The target is the PH domain of human Arf-GAP with Rho-GAP domain, ANK repeat and PH domain-containing protein 2. The site is a stretch of β-strand surface with its neighboring loops and the edge of a helix, and the binder is a 115-residue nanobody. Nothing here has been tested at the bench: the structures and all effects on binding are model predictions.

Target sequence: KKVKSGWLDKLSPQGKRMFQKRWVKFDGLSISYYNNEKEMYSKGIIPLSAISTVRVQGDNKFEVVTTQRTFVFRVEKEEERNDWISILLNALK

Starting nanobody: QLQLVESGGGLVQAGGSMRLSCAASRNIDNYVMGWHRQAPGKQRELVAKILGDRASYADSVKGRFTISRDNTKNTVYLQMNSLKVEDTAVYYCAALEALQEERYWGQGTQVTVSS

The predicted pose of the binder on its target:
């Protein structure tokens, strides 16, 4: 079972679509994102059960497609983007 | 709007047990439900949370507190055993809507643990 955490840019949900830095944790069952590594309260959560698929996107981005919205994340390196995708797709099996 | 109403608080002796209830105004399937507490002079802290059948706990309460949910009653419980004076606080029910960034709070219920 794989877990992963790290700093990602996350596209804001509405208005001017801007990337915002988030501490992101995947615990095998959900993706939680926080304003920083030490926050006790997640800003949001994406349950694995709500995820339809994960898609690669250019510029080191990936999409997490859910029942209600698509989340867009960006990392600094293509390798890291691919690792996130691999972990998430493997969990969706 | 999701409304949360806590009940079950009160006075209890150290070493005792108490169960808190949180009734939600509608279905809670898509929410991370949780219990938080705020002791006098301290910041509010997460005690326990539950999403589906998965629960997690603050280190200070592991082994003593159990969070559970009954989706047919839209209710979340916090079973508190082996209570300590340090557990004295106002306990708040909270809900974080999955896929959204909206968090809802109850008004709180006082738990007082006497030595």
């Amino acid at each position: 079972k794989k877990v992963k955490s790290g700093w990602l840019d996350k596209l804001s949900p509405q208005g001017k679509r801007m990337f915002q830095k988030r501490w992101v944790k995947f615990d095998g069952l959900s993706i939680s994102y926080y304003n920083n590594e030490k926050e006790m309260y997640s800003k949001g959560i994406i349950p694995l059960s709500a995820i339809s698929t994960v898609r690669v996107q250019g510029d080191n981005k990936f999409e997490v497609v859910t029942t209600q919205r698509t989340f867009v994340f960006r990392v600094e390196k293509e390798e890291e983007r691919n690792d996130w995708i691999s972990i998430l797709l493997n969990a969706l099996k | 709007q999701l409304q949360l109403v806590e009940s079950g608080g009160g006075l209890v002796q150290a070493g005792g047990s108490m169960r808190l209830s949180c009734a939600a105004s509608r279905n809670i399937d898509n929410y991370v439900m949780g219990w938080h507490r705020q002791a006098p002079g301290k910041q509010r802290e997460l005690v326990a949370k539950i999403l589906g059948d998965r629960a997690s706990y603050a280190d200070s309460v592991k082994g003593r507190f159990t969070i559970s949910r009954d989706n047919t009653k839209n209710t979340v419980y916090l079973q508190m055993n082996s209570l300590k004076v340090e557990d004295t606080a106002v306990y708040y029910c909270a809900a974080l809507e999955a896929l959204q960034e909206e968090r809802y709070w109850g008004q709180g219920t006082q738990v007082t643990v006497s030595s």

Residues are numbered sequentially along each chain, not by an antibody scheme. Each step edits the best design so far, called the parent, and is compared with it.

## Step 1: R54Y

R54Y, in CDR2, ranks worse than the parent and is dropped. The arginine lies against target L29, presumably through the hydrocarbon part of its side chain. A tyrosine ring could in principle cover a leucine too, but the variant cannot be placed reliably on the target, so its contacts offer no explanation.

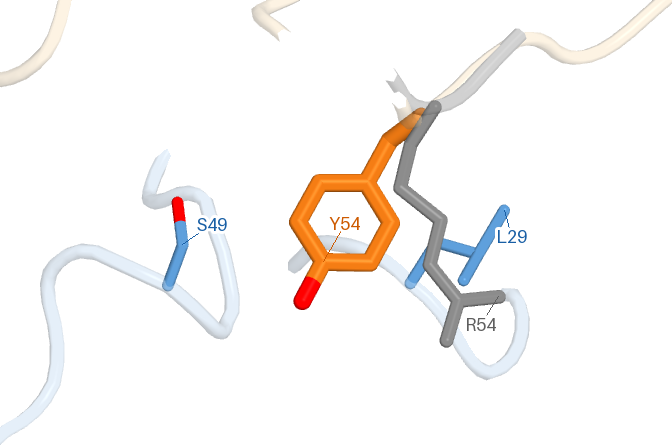
R54Y near target L29 and S49, with the parent overlaid on the new pose, the old side chain in gray, the new one in orange and target residues in blue. Throughout, dashed lines are the polar contacts of just the one model drawn; a bond that most other predictions lack is treated as absent in the text.

## Step 2: R54I+L96I

R54I+L96I is predicted to weaken binding greatly, and the parent stays. Binder R54 meets target L29, while L96 in CDR3 rests on target G44 and I45. Isoleucine branches next to the backbone and may fit these surfaces less well. However, the variant's pose is uncertain, and neither edit can be blamed separately.

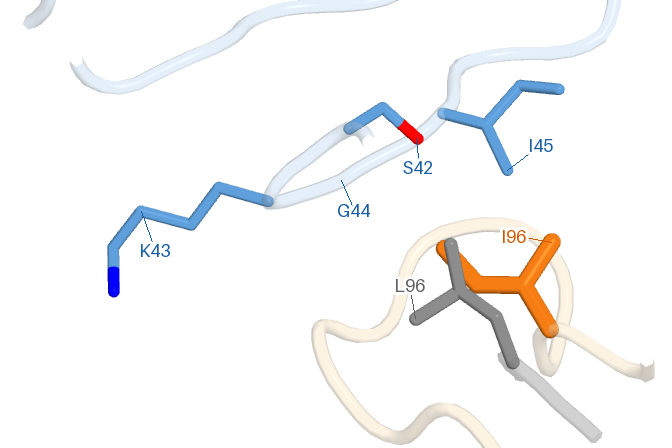
L96I beside target S42, K43, G44 and I45.

## Step 3: E101D

With E101D, in CDR3, the ranking hardly moves, and the edit is not kept. The glutamate forms salt bridges with target K10 and K43. The shorter aspartate loses both, but still hydrogen-bonds to target Y33 and lies against Y33 and K43.

Elsewhere, binder E45 gains a backbone hydrogen bond to target Y41, while binder L51 and L96 lose touch with target P47 and I45, respectively. Either the salt bridges add little or the rearrangement offsets their loss.

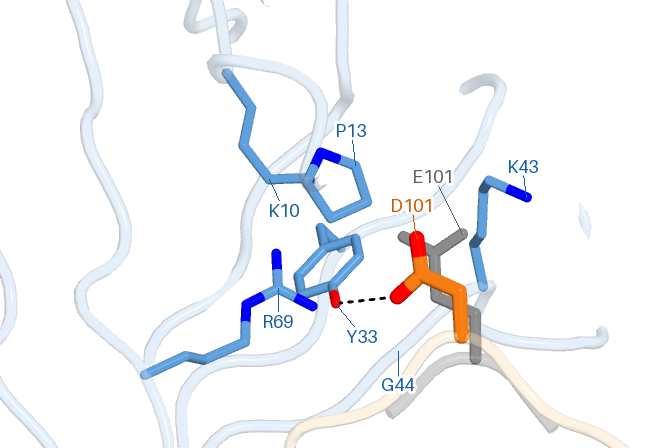
E101D among target K10, Y33, K43 and R69.

## Step 4: A98I+Q100S

The CDR3 pair A98I+Q100S ranks far worse and is discarded. In the parent, the small A98 touches target P47, and Q100 hydrogen-bonds to target Q68. Isoleucine might crowd the proline, and serine might fall short of its partner, but no dependable pose emerges to support either idea.

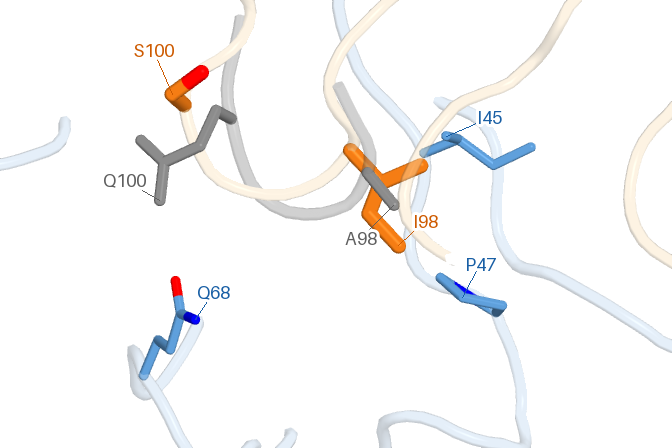
A98I+Q100S with target I45, P47 and Q68.

## Step 5: V32L+R54Y

V32L+R54Y is predicted to strengthen binding greatly and becomes the parent. In CDR1, L32 keeps the valine's contact with target I45, and in CDR2, Y54 takes over the contact with target L29. Binder L51 now reaches I45 as well, which suggests a snugger nonpolar cluster around that residue.

R54Y alone ranks worse in step 1, so adding V32L makes the difference. Whether the tyrosine helps once the leucine is present remains open, because V32L is never tried alone.

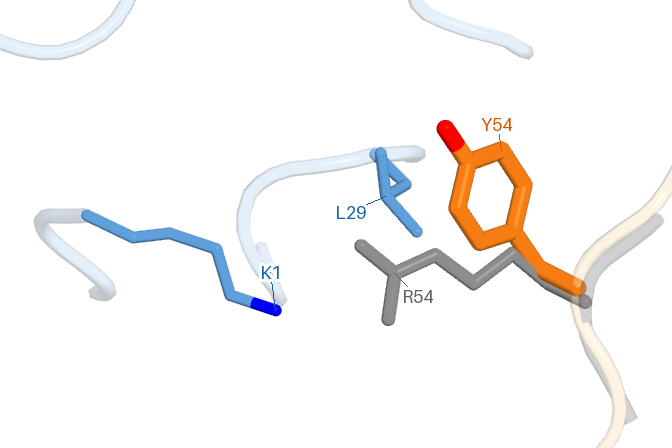
R54Y beside target K1 and L29.

## Step 6: Q100T

Q100T ranks far worse, leaving the parent unchanged. Threonine is shorter than glutamine and unlikely to reproduce its hydrogen bond to target Q68. This parent may depend on that bond or on the loop shape that glutamine allows, though the modelled complex is too uncertain to tell.

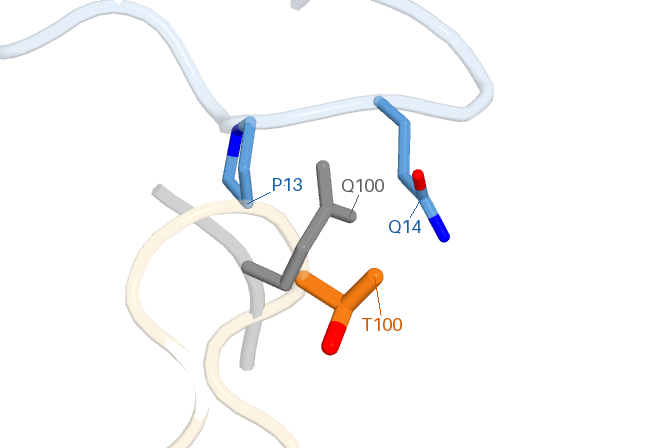
Q100T near target P13 and Q14, with the parent overlaid on the new pose.

## Step 7: R103V

Predicted binding weakens with R103V, in CDR3, so the arginine stays. It lies against target Y41 and hydrogen-bonds to the backbone of target S42, whereas valine makes no lasting contact. Binder L32 gains packing and a backbone hydrogen bond with Y41, and binder L99 loses target P47. The new contacts apparently do not make up for a long side chain that can both cover a ring and donate a hydrogen bond.

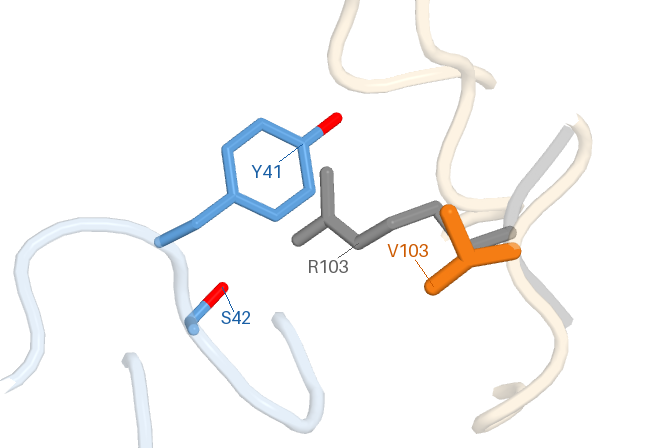
R103V beside target Y41 and S42.

## Step 8: M33L

M33L, in CDR1, ranks about level with the parent and is not adopted. Neither side chain holds a contact with the target, which is consistent with a conservative exchange having little effect.

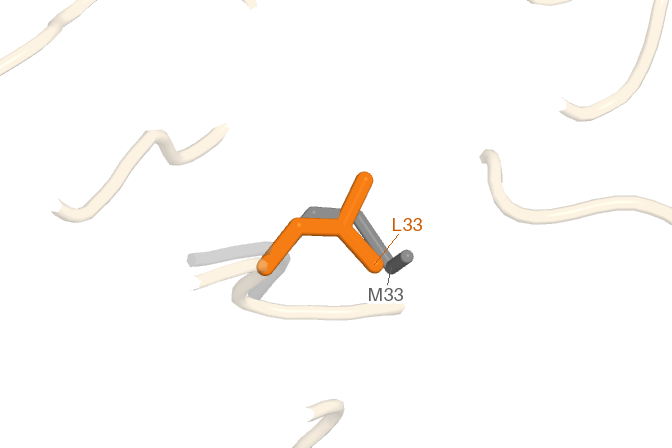
M33L, with no target residue close enough to draw.

## Step 9: G52E

G52E ranks better and is carried forward. The CDR2 glycine has no stable contact with the target, while the glutamate hydrogen-bonds to target S49 in the helical part of the site. Binder R44 also comes to rest on target Y41. A carboxylate is a good acceptor for a serine hydroxyl, so the new bond plausibly contributes to the gain.

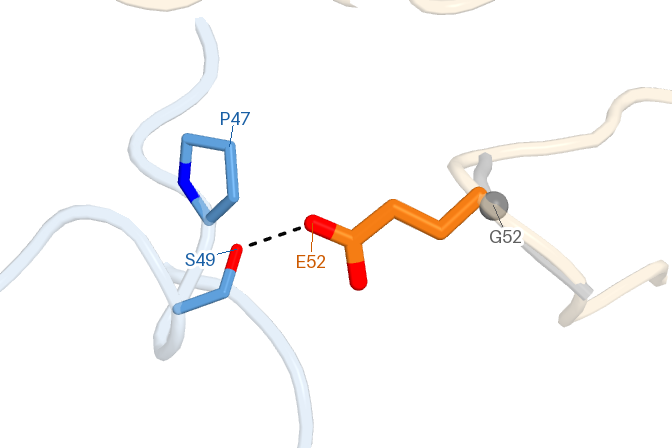
G52E near target P47 and S49.

## Step 10: A98Y+Q100T

A98Y+Q100T is predicted to weaken binding sharply, and the parent stands. The edits put a large ring where alanine meets target P47 and remove the glutamine that bonds to target Q68. No reliable pose results. The outcome resembles that of Q100T alone in step 6, so the tyrosine need not be at fault.

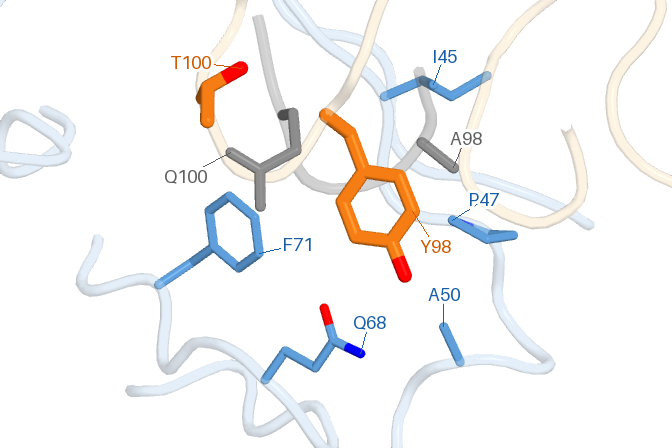
A98Y+Q100T with target I45, P47, A50, Q68 and F71.

## Step 11: M33L+E97R

M33L+E97R ranks slightly better, and both edits enter the parent. Neither position has a persistent target contact before or after, so the interface does not explain the gain. M33L makes little difference on an earlier parent, which hints at an indirect effect of the charge reversal in CDR3, but E97R is not tested separately.

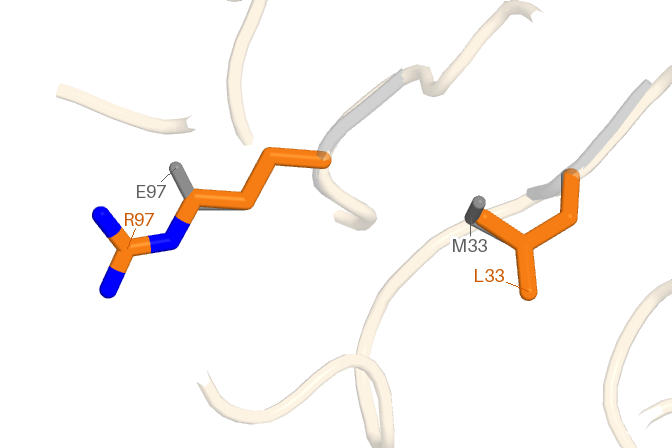
M33L+E97R, with no target residue close enough to draw.

## Step 12: A98Y+Q100T

On the new parent, A98Y+Q100T ranks slightly better and is kept. Y98 spans target I45 and P47, where alanine reaches only the proline. T100 gives up the hydrogen bond to target Q68 and merely grazes target Y33, K43, G44 and I45. Binder L51 gains target L29, and binder L99 loses P47.

The same pair ranks far worse in step 10, and the two parents differ only by M33L+E97R. Residues that do not touch the target can therefore change what the interface tolerates, perhaps by altering how CDR3 sits.

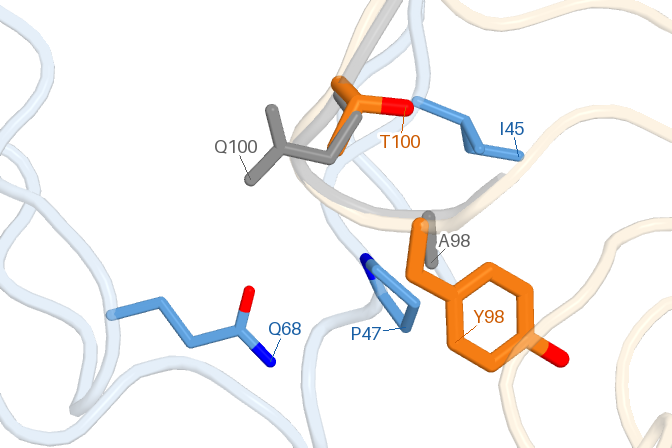
A98Y+Q100T beside target I45, P47 and Q68.

## Step 13: L99T

L99T, in CDR3, is predicted to weaken binding and is set aside. The leucine makes a backbone-to-backbone hydrogen bond with target I45 and nestles among target I46, A50, T66, Q68 and F71.

Threonine keeps that bond and the contacts with T66 and F71, and adds a backbone hydrogen bond to target R69. It no longer reaches I46, A50 or Q68, however, and binder L51 loses target L29. Filling this largely nonpolar pocket seems to be worth more than an extra hydrogen bond.

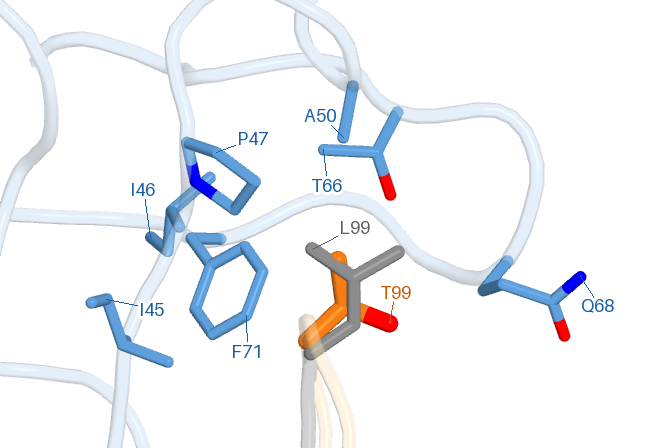
L99T among target I45, I46, P47, A50, T66, Q68 and F71.

## Step 14: Y98F

Y98F leaves predicted binding essentially unchanged, so tyrosine remains. Both rings cover target I45 and P47, suggesting that the hydroxyl is dispensable. Elsewhere, binder R44 gains a contact with target Y41, while binder R103 loses its own and gains a hydrogen bond to target S42.

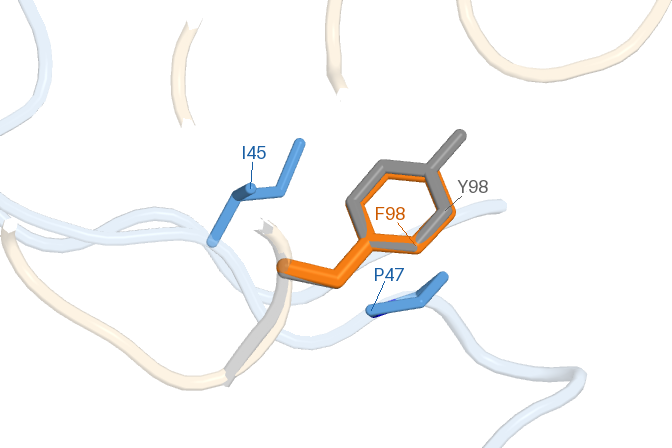
Y98F beside target I45 and P47.

## The interface as a whole

The best design is the one from step 12. It carries V32L+M33L+G52E+R54Y+E97R+A98Y+Q100T, ranks far better than the start and has a confidently predicted interface.

Final nanobody: QLQLVESGGGLVQAGGSMRLSCAASRNIDNYLLGWHRQAPGKQRELVAKILEDYASYADSVKGRFTISRDNTKNTVYLQMNSLKVEDTAVYYCAALRYLTEERYWGQGTQVTVSS

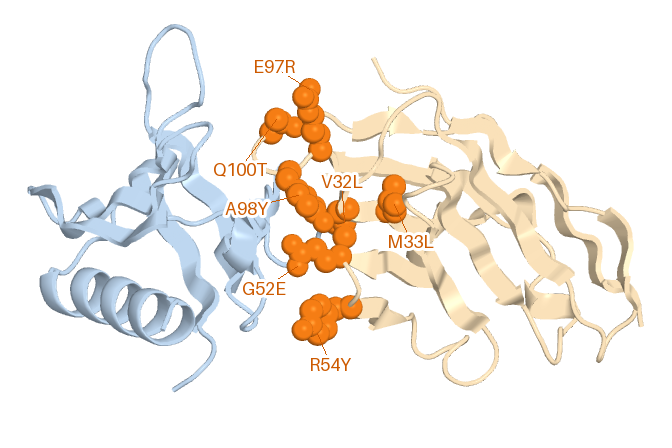
The final complex, with the target in pale blue, the binder in pale orange and side chains that differ from the start as orange spheres.

The predictions favor a binder that covers the target's strand from G44 to P47, and nearby L29, with nonpolar side chains. Binder L32, L51 and L96 gather on target I45, joined by either a tyrosine or a phenylalanine ring at position 98. Binder L51 and Y54 cover L29. Binder L99 pairs with the strand's backbone and fills the adjoining pocket, where leucine is preferred to the smaller, polar threonine.

Around this core, the predictions favor polar side chains with enough reach: a glutamate at binder position 52 for target S49, and an arginine at 103 for target Y41 and S42. The binder's framework residues H36 and W105 also lie against Y41. At binder position 101, either acidic residue serves beside target Y33 and K43.

The edits to avoid are those that shorten binder L99 or R103, along with the pairs R54I+L96I and A98I+Q100S. Others should not be transferred without their context: R54Y is favored only alongside V32L, and A98Y+Q100T only once M33L+E97R is in place.